# Side-chain replacements in a minibinder against a bacteriocin immunity protein

The target is the bacteriocin immunity protein of *Periweissella cryptocerci*.

Target sequence: MVITHSSGCYVSDRRSRQPVSIERWLISMHNEKRIALGKNSEELVDVLYNSIDMTNNTKLTELKAVLLKVFKHLQAGEAPEGLLNKLVNYINFNAYTEGYYFTDEQQQIIRELTDIGNRAGVNSRYRSNYGDVSQF

Starting binder sequence: QNEFDGKPAPFVIEDKNGRKLIINVPLGKKSLEEIREQIEDFLRFVKKNKKKLRKKGVKNFDEVDRKGREIIRKVEKRLQ

A model of the two together, with the target as the first chain:
Amino acid sequence: MVITHSSGCYVSDRRSRQPVSIERWLISMHNEKRIALGKNSEELVDVLYNSIDMTNNTKLTELKAVLLKVFKHLQAGEAPEGLLNKLVNYINFNAYTEGYYFTDEQQQIIRELTDIGNRAGVNSRYRSNYGDVSQF
Amino acid sequence: QNEFDGKPAPFVIEDKNGRKLIINVPLGKKSLEEIREQIEDFLRFVKKNKKKLRKKGVKNFDEVDRKGREIIRKVEKRLQ
């Protein structure tokens, strides 16, 4: 039995309708996972965007503008991993140089974005332009 | 299987007060030539921002540069 890639569905002919059906099922699961990742990324960015209170910190204006651009790119279907790697690097640099901090809840969102962005080395061939808002 | 595949390289820039700036340089799924270019771009970014970072109290520029150049050296050795 050669079913190391999909369990339980495969019986006899690797190139028969059953192998094709298993491959289509695996492709469908992959697509569902990609769609879910995209929606989760959108939600994380949206929640972070809405959590930012500019009333007492005008230095956050640029960050909110970047988050909006990233949200729109995700909504349009851009792959999340490379985009979020760029976003997290920007956030880390800008927060450091501008001297602002995040709440515990915001830090958790940023950790989740970081985890997604760290997958970028697996799935994309992009080039980051660290700290420059034009990359968004 | 190169040692850079699949993961970004974290660079830690640290100020005198212990606040850390972490930049995750994306290295995976790139040719060795592209990895060299990516690290060169990152080091150029740090150099471009050196005055701003020094004003914030950053002192470990030599460590960051040394780490980046070590990666470049390993890549150049593999390209030979």

All structures and changes in binding described here are computed predictions, not laboratory measurements.

## Step 1: p.Arg19Lys/p.Leu53Phe

With p.Arg19Lys/p.Leu53Phe in the binder, predicted binding is essentially unchanged. On the binder's second strand, Lys19 still rests against target Tyr96 but lacks arginine's hydrogen bonds to target Tyr101 and the Tyr100 backbone. In the binder's first helix, residue 53 exchanges target Tyr96 for Phe93, so one hydrophobic contact may substitute for another. The starting design remains the running best.

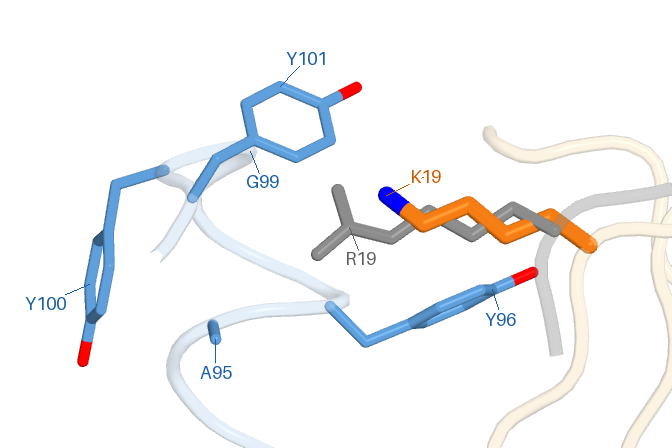
Binder p.Arg19Lys near target Tyr96, Tyr100 and Tyr101, with the old side chain gray, the new one orange and target residues blue. The close-ups each come from a single predicted structure, whose polar contacts are dashed; the text goes by what most predictions agree on, which may be fewer bonds.

## Step 2: p.Asp15Glu/p.Leu53Glu

The pair p.Asp15Glu/p.Leu53Glu is expected to hurt greatly, and the binder can no longer be placed reliably. In the running best, first-strand Asp15 hydrogen-bonds to target Tyr96, while binder Leu53 lies against the same residue. Lengthening the acid could disturb that bond, and a carboxylate is probably a poor substitute for leucine beside an aromatic ring.

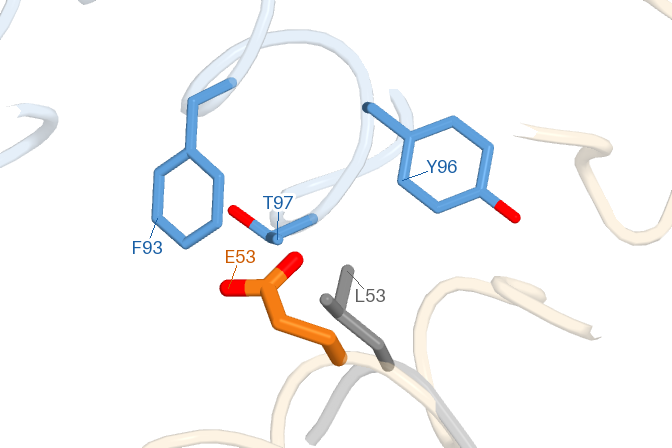
Binder p.Leu53Glu, superimposed on the earlier design's pose, with target Phe93, Tyr96 and Thr97.

## Step 3: p.Gly28Leu/p.Lys29Tyr

Predicted binding is reduced by p.Gly28Leu/p.Lys29Tyr, in the binder loop after the second strand. Leu28 reaches target Arg119 and Ala120, where glycine only grazed Gly121, and binder Tyr29 adds target Val122 to the existing Gly121 contact. These gains do not explain the decline, although the loop may need glycine's flexibility.

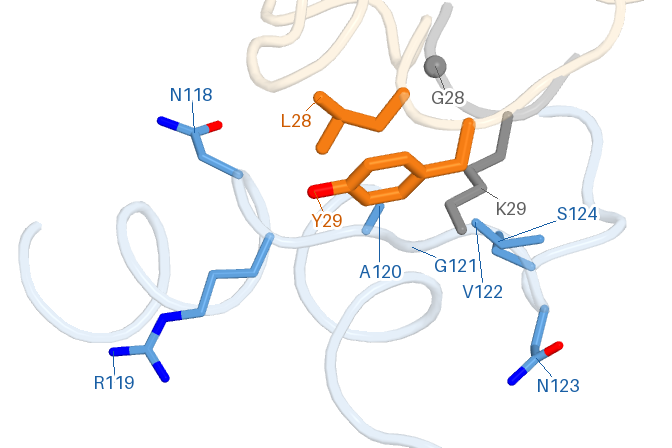
Binder p.Gly28Leu/p.Lys29Tyr beside the target segment from Asn118 to Ser124.

## Step 4: p.Lys29Trp/p.Phe42Trp

Introducing p.Lys29Trp/p.Phe42Trp is expected to hurt. Binder Trp29 gains a hydrogen bond to the backbone of target Gly121 and touches Val122. In the binder's first helix, Trp42 meets target Tyr130 as phenylalanine did. No lost contact accounts for the result, but the bulky indole rings may be difficult to accommodate.

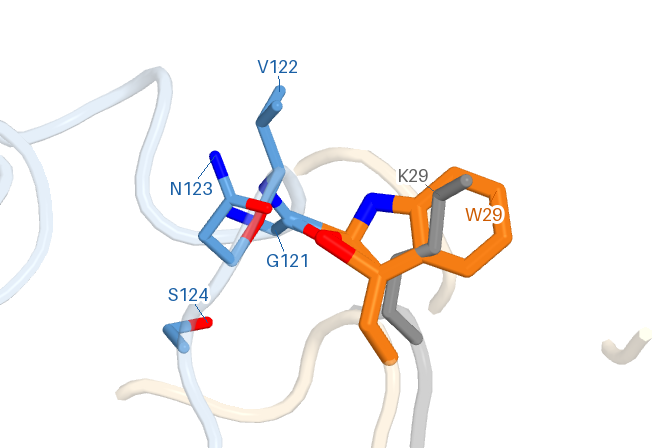
Binder p.Lys29Trp with target Gly121, Val122, Asn123 and Ser124.

## Step 5: p.Glu34Arg/p.Lys56Ser

The first-helix replacements p.Glu34Arg/p.Lys56Ser reduce predicted binding. Binder Glu34 only brushed target Arg125, and its successor finds no lasting partner. The short Ser56 keeps target Tyr96 but loses Thr97, while binder Asp15 and Arg19 also give up contacts. Lysine's long aliphatic stem may help hold this patch together.

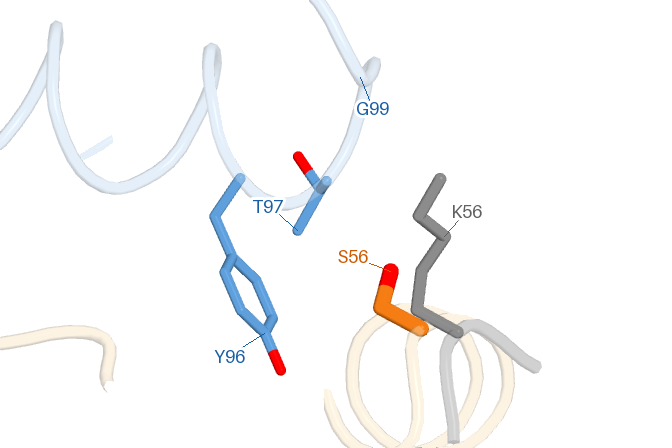
Binder p.Lys56Ser near target Tyr96, Thr97 and Gly99.

## Step 6: p.Ile23Val/p.Glu34Asp

With p.Ile23Val/p.Glu34Asp, predicted binding is sharply reduced. Each binder side chain loses just one carbon. Second-strand Val23 retains target Tyr130 but no longer reaches Asn89, and binder Asp34 loses a marginal contact. The broken bridge between the target's helix and loop is the likelier cause, though the replacements are not tested separately.

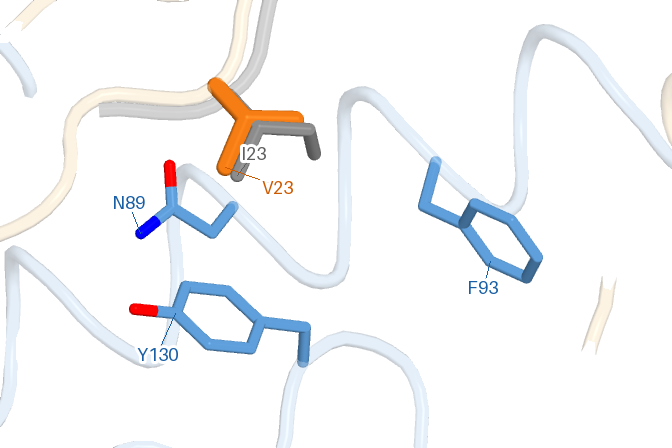
Binder p.Ile23Val among target Asn89, Phe93 and Tyr130.

## Step 7: p.Arg19Lys/p.Gln38Glu

The combination p.Arg19Lys/p.Gln38Glu is expected to help and becomes the running best. In the binder's first helix, Glu38 keeps glutamine's hydrogen bond to target Tyr130 and also bonds to Ser128. Binder Lys19 again retains only target Tyr96. A carboxylate accepts hydrogen bonds well from hydroxyl groups, which makes Glu38 a plausible, though unproven, source of the gain.

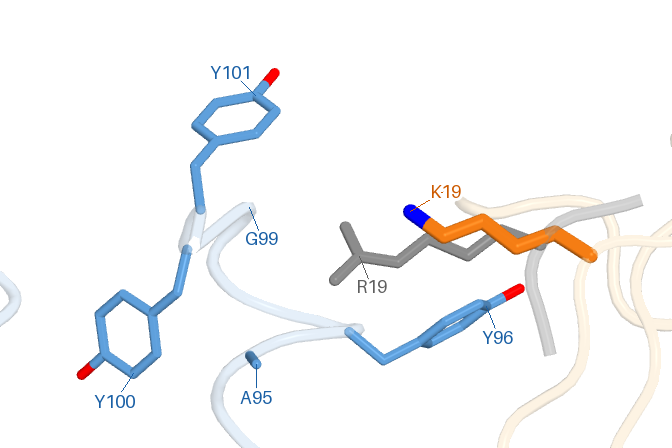
Binder p.Arg19Lys alongside target Ala95, Tyr96 and Tyr101.

## Step 8: p.Lys19Arg/p.Ile23Lys

A large reduction in predicted binding follows p.Lys19Arg/p.Ile23Lys, and no dependable arrangement of the complex emerges. Arginine was tolerated at binder position 19 in the starting design, so suspicion falls on Lys23. It would bring a charge into the space where isoleucine fits against target Asn89 and Tyr130.

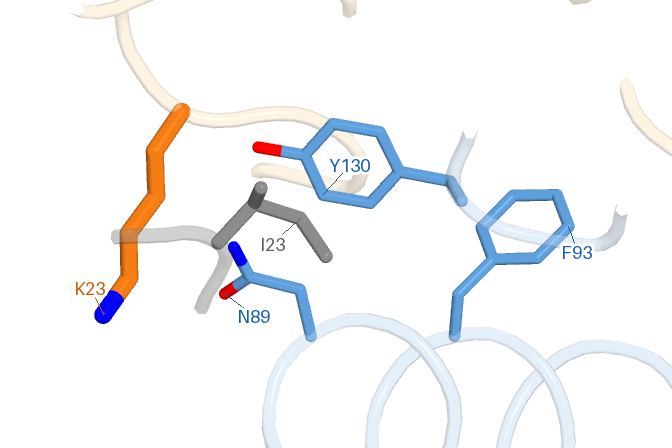
Binder p.Ile23Lys with target Asn89, Phe93 and Tyr130.

## Step 9: p.Leu21Ile/p.Val25Leu

On the binder's second strand, p.Leu21Ile/p.Val25Leu is expected to hurt. Ile21 keeps target Asn92 and Tyr96 but loses Phe93, whereas Leu25 settles against target Tyr130, which valine hardly reached. Branching closer to the backbone may leave binder residue 21 unable to cover both aromatic rings, a loss the added contacts apparently do not repay.

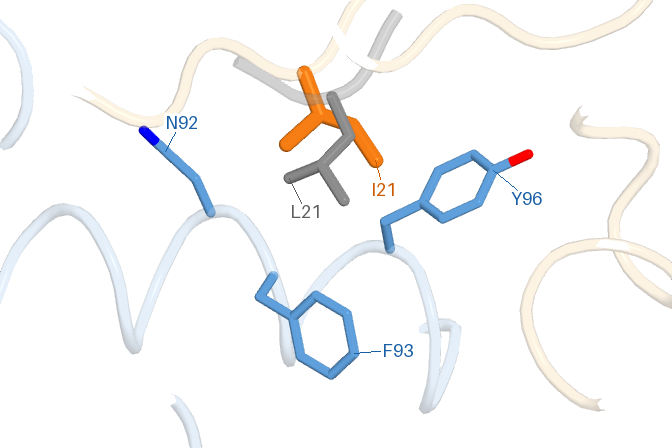
Binder p.Leu21Ile facing target Asn92, Phe93 and Tyr96.

## Step 10: p.Glu37Arg/p.Phe45Trp

Predicted binding is reduced when the first helix carries p.Glu37Arg/p.Phe45Trp. Reversing the charge at binder position 37 removes a salt bridge to target Arg127 and may introduce repulsion. Binder Trp45 still meets target Phe93 and Tyr130 and bonds to the latter's backbone, but gives up Gly131. Either change could be responsible.

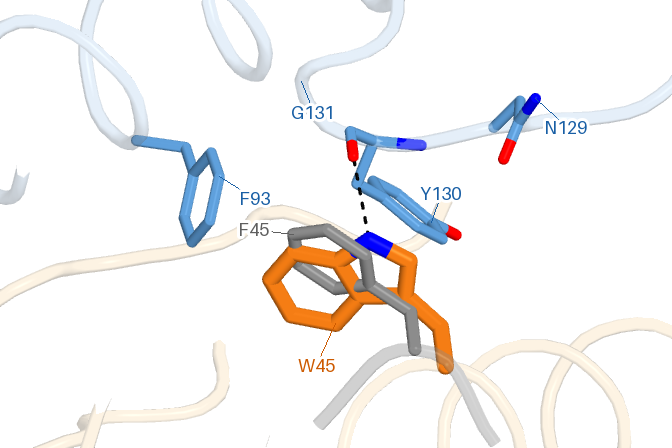
Binder p.Phe45Trp near target Phe93, Tyr130 and Gly131.

## Step 11: p.Asn24Lys/p.Phe45Ile

The replacements p.Asn24Lys/p.Phe45Ile are expected to hurt severely and leave the binder's position uncertain. Binder Asn24 used its backbone to bond to target Asn85 and Asn89, which lysine could in principle also do. Binder Phe45 spanned target Phe93, Tyr130 and Gly131, and the smaller, branched isoleucine probably cannot reproduce that broad contact.

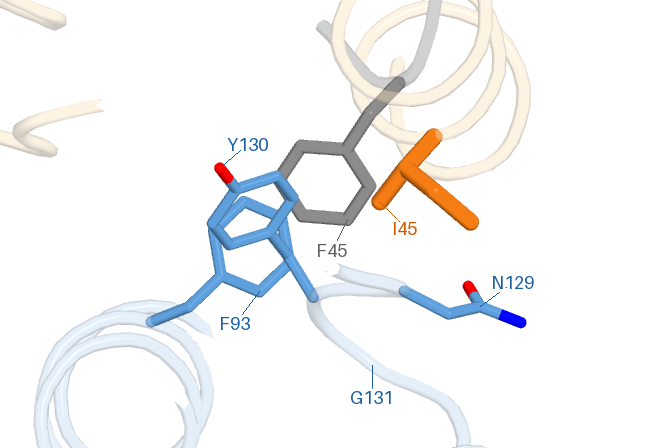
Binder p.Phe45Ile with target Phe93, Asn129, Tyr130 and Gly131.

## Step 12: p.Pro26Met/p.Lys56Trp

Predicted binding is greatly reduced by p.Pro26Met/p.Lys56Trp. In the binder loop, Met26 adds target Asn118 and Ala120 to proline's partners, Asn85 and Tyr126, while binder Trp56 adds a bond to the backbone of target Thr97. However, binder Ile22 loses its backbone hydrogen bond to target Asn92, and binder Pro8 leaves target Asn118. Removing proline's rigidity or adding tryptophan's bulk may unsettle the second strand.

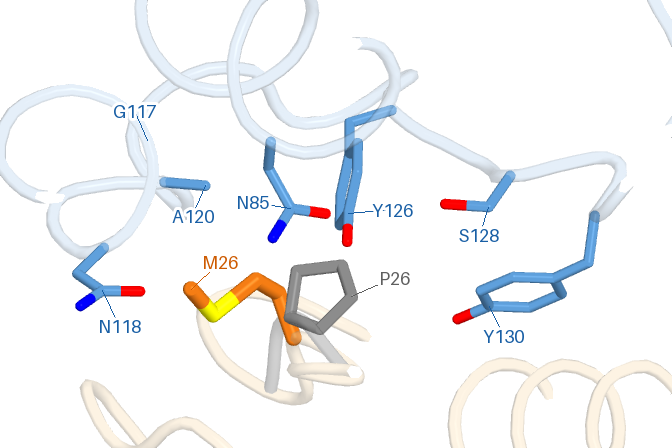
Binder p.Pro26Met among target Asn85, Asn118, Ala120 and Tyr126.

## Step 13: p.Leu21Phe/p.Asn24Gln

With p.Leu21Phe/p.Asn24Gln, predicted binding is improved, and both replacements are carried forward. Binder Phe21 touches target Asn92, Phe93 and Tyr96 as leucine did, and Gln24 preserves the backbone bonds to target Asn85 and Asn89. Binder Asp15 and Lys56 gain contacts with target Tyr96. A phenyl ring may fill this aromatic patch better, although the unchanged partners leave the cause open.

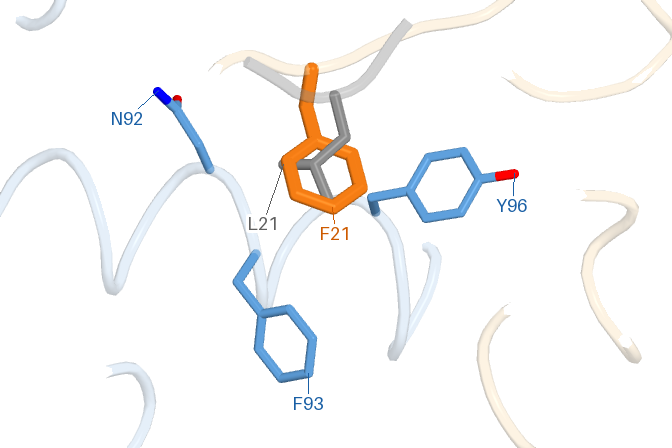
Binder p.Leu21Phe beside target Asn92, Phe93 and Tyr96.

## Step 14: p.Ile22Thr/p.Asn49Tyr

Adding p.Ile22Thr/p.Asn49Tyr is expected to help, giving a new running best. Binder Thr22 maintains the backbone bond to target Asn92 with a more polar side chain that still suits a strand. In the binder's first helix, Tyr49 inherits asparagine's contact with target Phe93 and may offer it a broader surface. Neither contribution is isolated.

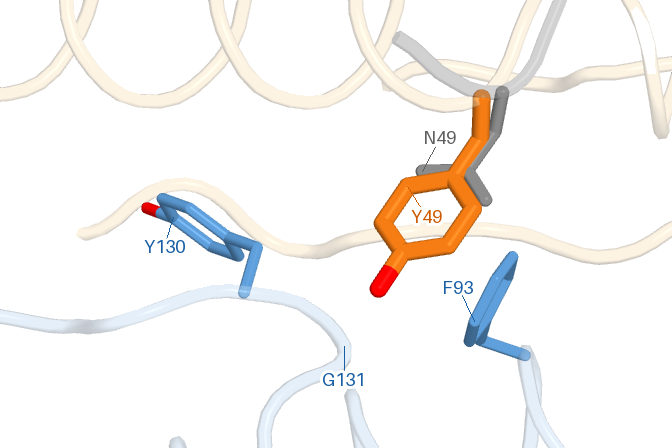
Binder p.Asn49Tyr near target Phe93, Tyr130 and Gly131.

## Step 15: p.Phe45Gln/p.Tyr49Lys

The pair p.Phe45Gln/p.Tyr49Lys strongly reduces predicted binding. Binder Gln45 loses target Phe93 and merely skims the target loop from Ser128 to Tyr130. Binder Lys49 still touches target Phe93 and bonds to the Tyr130 backbone. That polar gain appears too small to replace the packing of two aromatic rings.

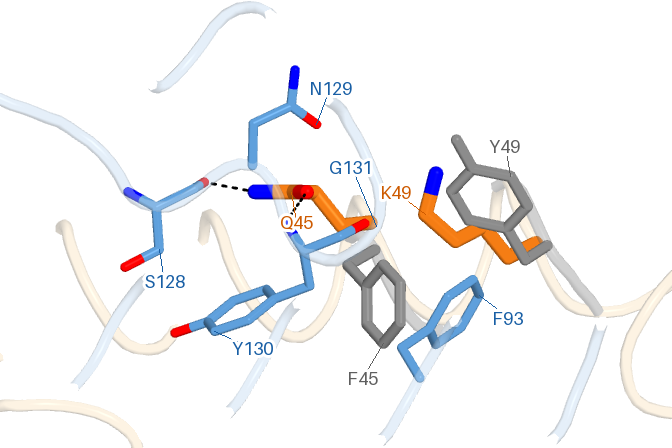
Binder p.Phe45Gln/p.Tyr49Lys with target Phe93 and Ser128 through Gly131.

## Step 16: p.Lys20Glu/p.Ile23Glu

Placing p.Lys20Glu/p.Ile23Glu on the second strand is expected to hurt greatly, and yields no trustworthy bound structure. Binder Lys20 scarcely met target Tyr96, whereas Ile23 lay against target Asn89 and Tyr130. Together with the valine and lysine variants, this suggests that binder position 23 needs sufficient hydrophobic bulk and tolerates neither charge.

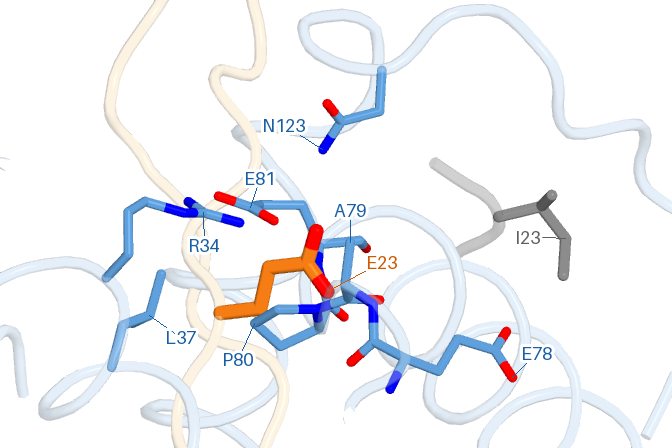
Binder p.Ile23Glu, overlaid on the earlier design's pose, with target Arg34, Leu37, Glu78 through Glu81 and Asn123.

## Step 17: p.Glu37His/p.Phe42Lys

After p.Glu37His/p.Phe42Lys, predicted binding is much reduced. Binder Glu37 is by now only loosely associated with target Arg127, and histidine makes no stable contact. Binder Lys42 leaves target Tyr130, the binder shifts, and its Glu38 loses the bonds to target Ser128 and Tyr130. The ring at position 42 may therefore support the neighboring polar interactions.

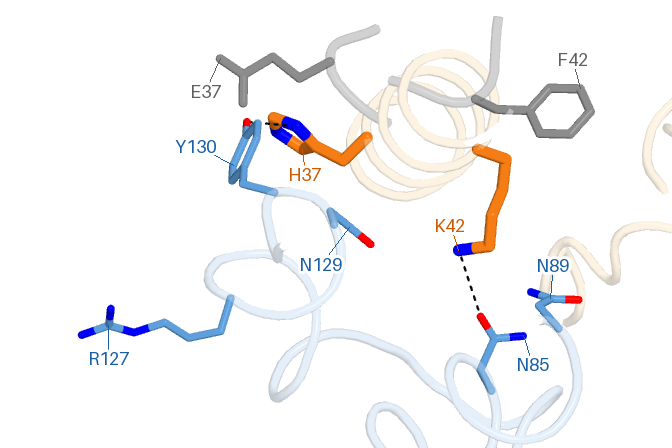
Binder p.Glu37His/p.Phe42Lys with target Asn85, Asn89, Arg127 and Tyr130.

## Step 18: p.Lys19Pro/p.Glu37Gln

The combination p.Lys19Pro/p.Glu37Gln is expected to hurt. In the running best, Lys19 rests on target Tyr96 and now also bonds to Tyr101. Proline does neither, and binder Asp15 loses target Tyr96 too, perhaps because proline distorts the paired strands. Binder Gln37 forfeits a faint contact with target Arg127, along with the complementary charge.

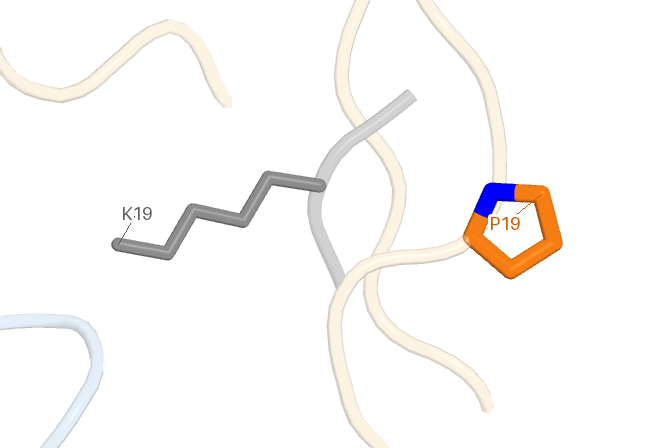
Binder p.Lys19Pro, with the old binder superimposed on the new pose and no target residue near enough to draw.

## Step 19: p.Glu34Met/p.Leu53Ala

Predicted binding is severely reduced by p.Glu34Met/p.Leu53Ala, with no reliable placement of the binder. Its Glu34 only grazed target Ser124, while Leu53 lay against target Tyr96. Since phenylalanine was tolerated at binder position 53 and the glutamate variant fared poorly, lost hydrophobic bulk is a reasonable explanation, though Met34 may contribute.

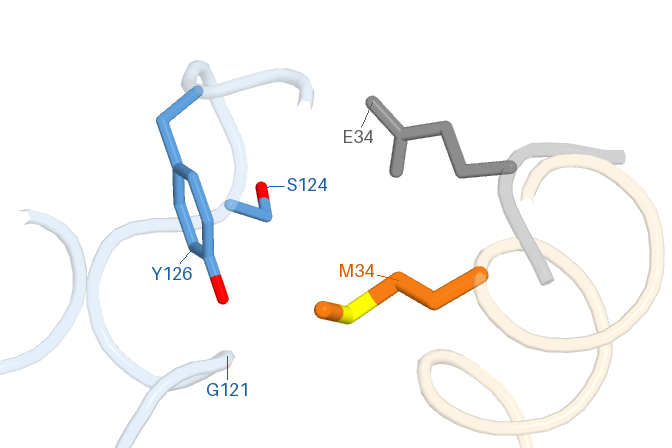
Binder p.Glu34Met, placed on the earlier design's pose, with target Gly121, Ser124 and Tyr126.

## The design carrying p.Arg19Lys/p.Leu21Phe/p.Ile22Thr/p.Asn24Gln/p.Gln38Glu/p.Asn49Tyr

The best design overall combines the replacements of steps 7, 13 and 14. Its predicted binding is greatly improved over the start, and its interface is modelled with confidence.

Final binder sequence: QNEFDGKPAPFVIEDKNGKKFTIQVPLGKKSLEEIREEIEDFLRFVKKYKKKLRKKGVKNFDEVDRKGREIIRKVEKRLQ

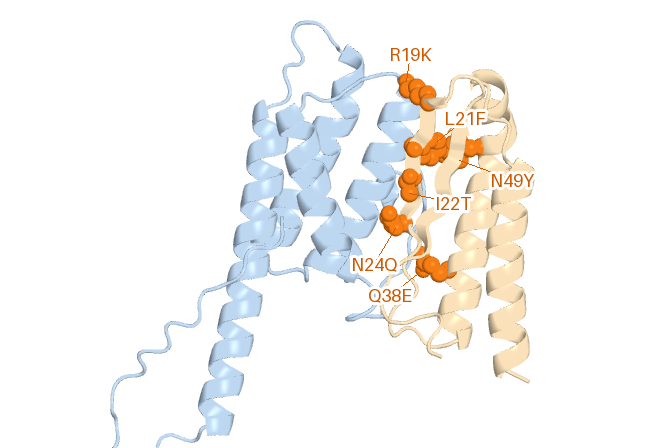
The whole final complex, with the target pale blue, the binder pale orange and side chains that differ from the start as orange spheres.

The predictions favor a binder that covers target Phe93, Tyr96 and Tyr130 with well-fitted hydrophobic side chains. On the binder, this means isoleucine at 23, phenylalanine at 21, 42 and 45, tyrosine at 49, and leucine or phenylalanine at 53. Because every replacement comes with a partner, these individual preferences remain inferences.

Around that core, the favored design bonds to target Asn85, Asn89 and Asn92 through the backbone of binder residues 22 and 24, where threonine and glutamine fit. Acidic side chains face the target loop, with binder Glu38 bonding to target Ser128 and Tyr130, and binder Asp41 pairing with target Arg127. Binder Asp15 and the long side chains of Lys19 and Lys56 surround target Tyr96.

The predictions disfavor charged or smaller residues in the hydrophobic core, proline at binder position 19, and bulkier residues at loop positions 26, 28 and 29. Every variant replacing binder Glu34 or Glu37 also fares worse, as does every one introducing tryptophan. Extra peripheral contacts appear to count for less than preserving the strand's hydrogen bonds and the fit around the target's aromatic rings.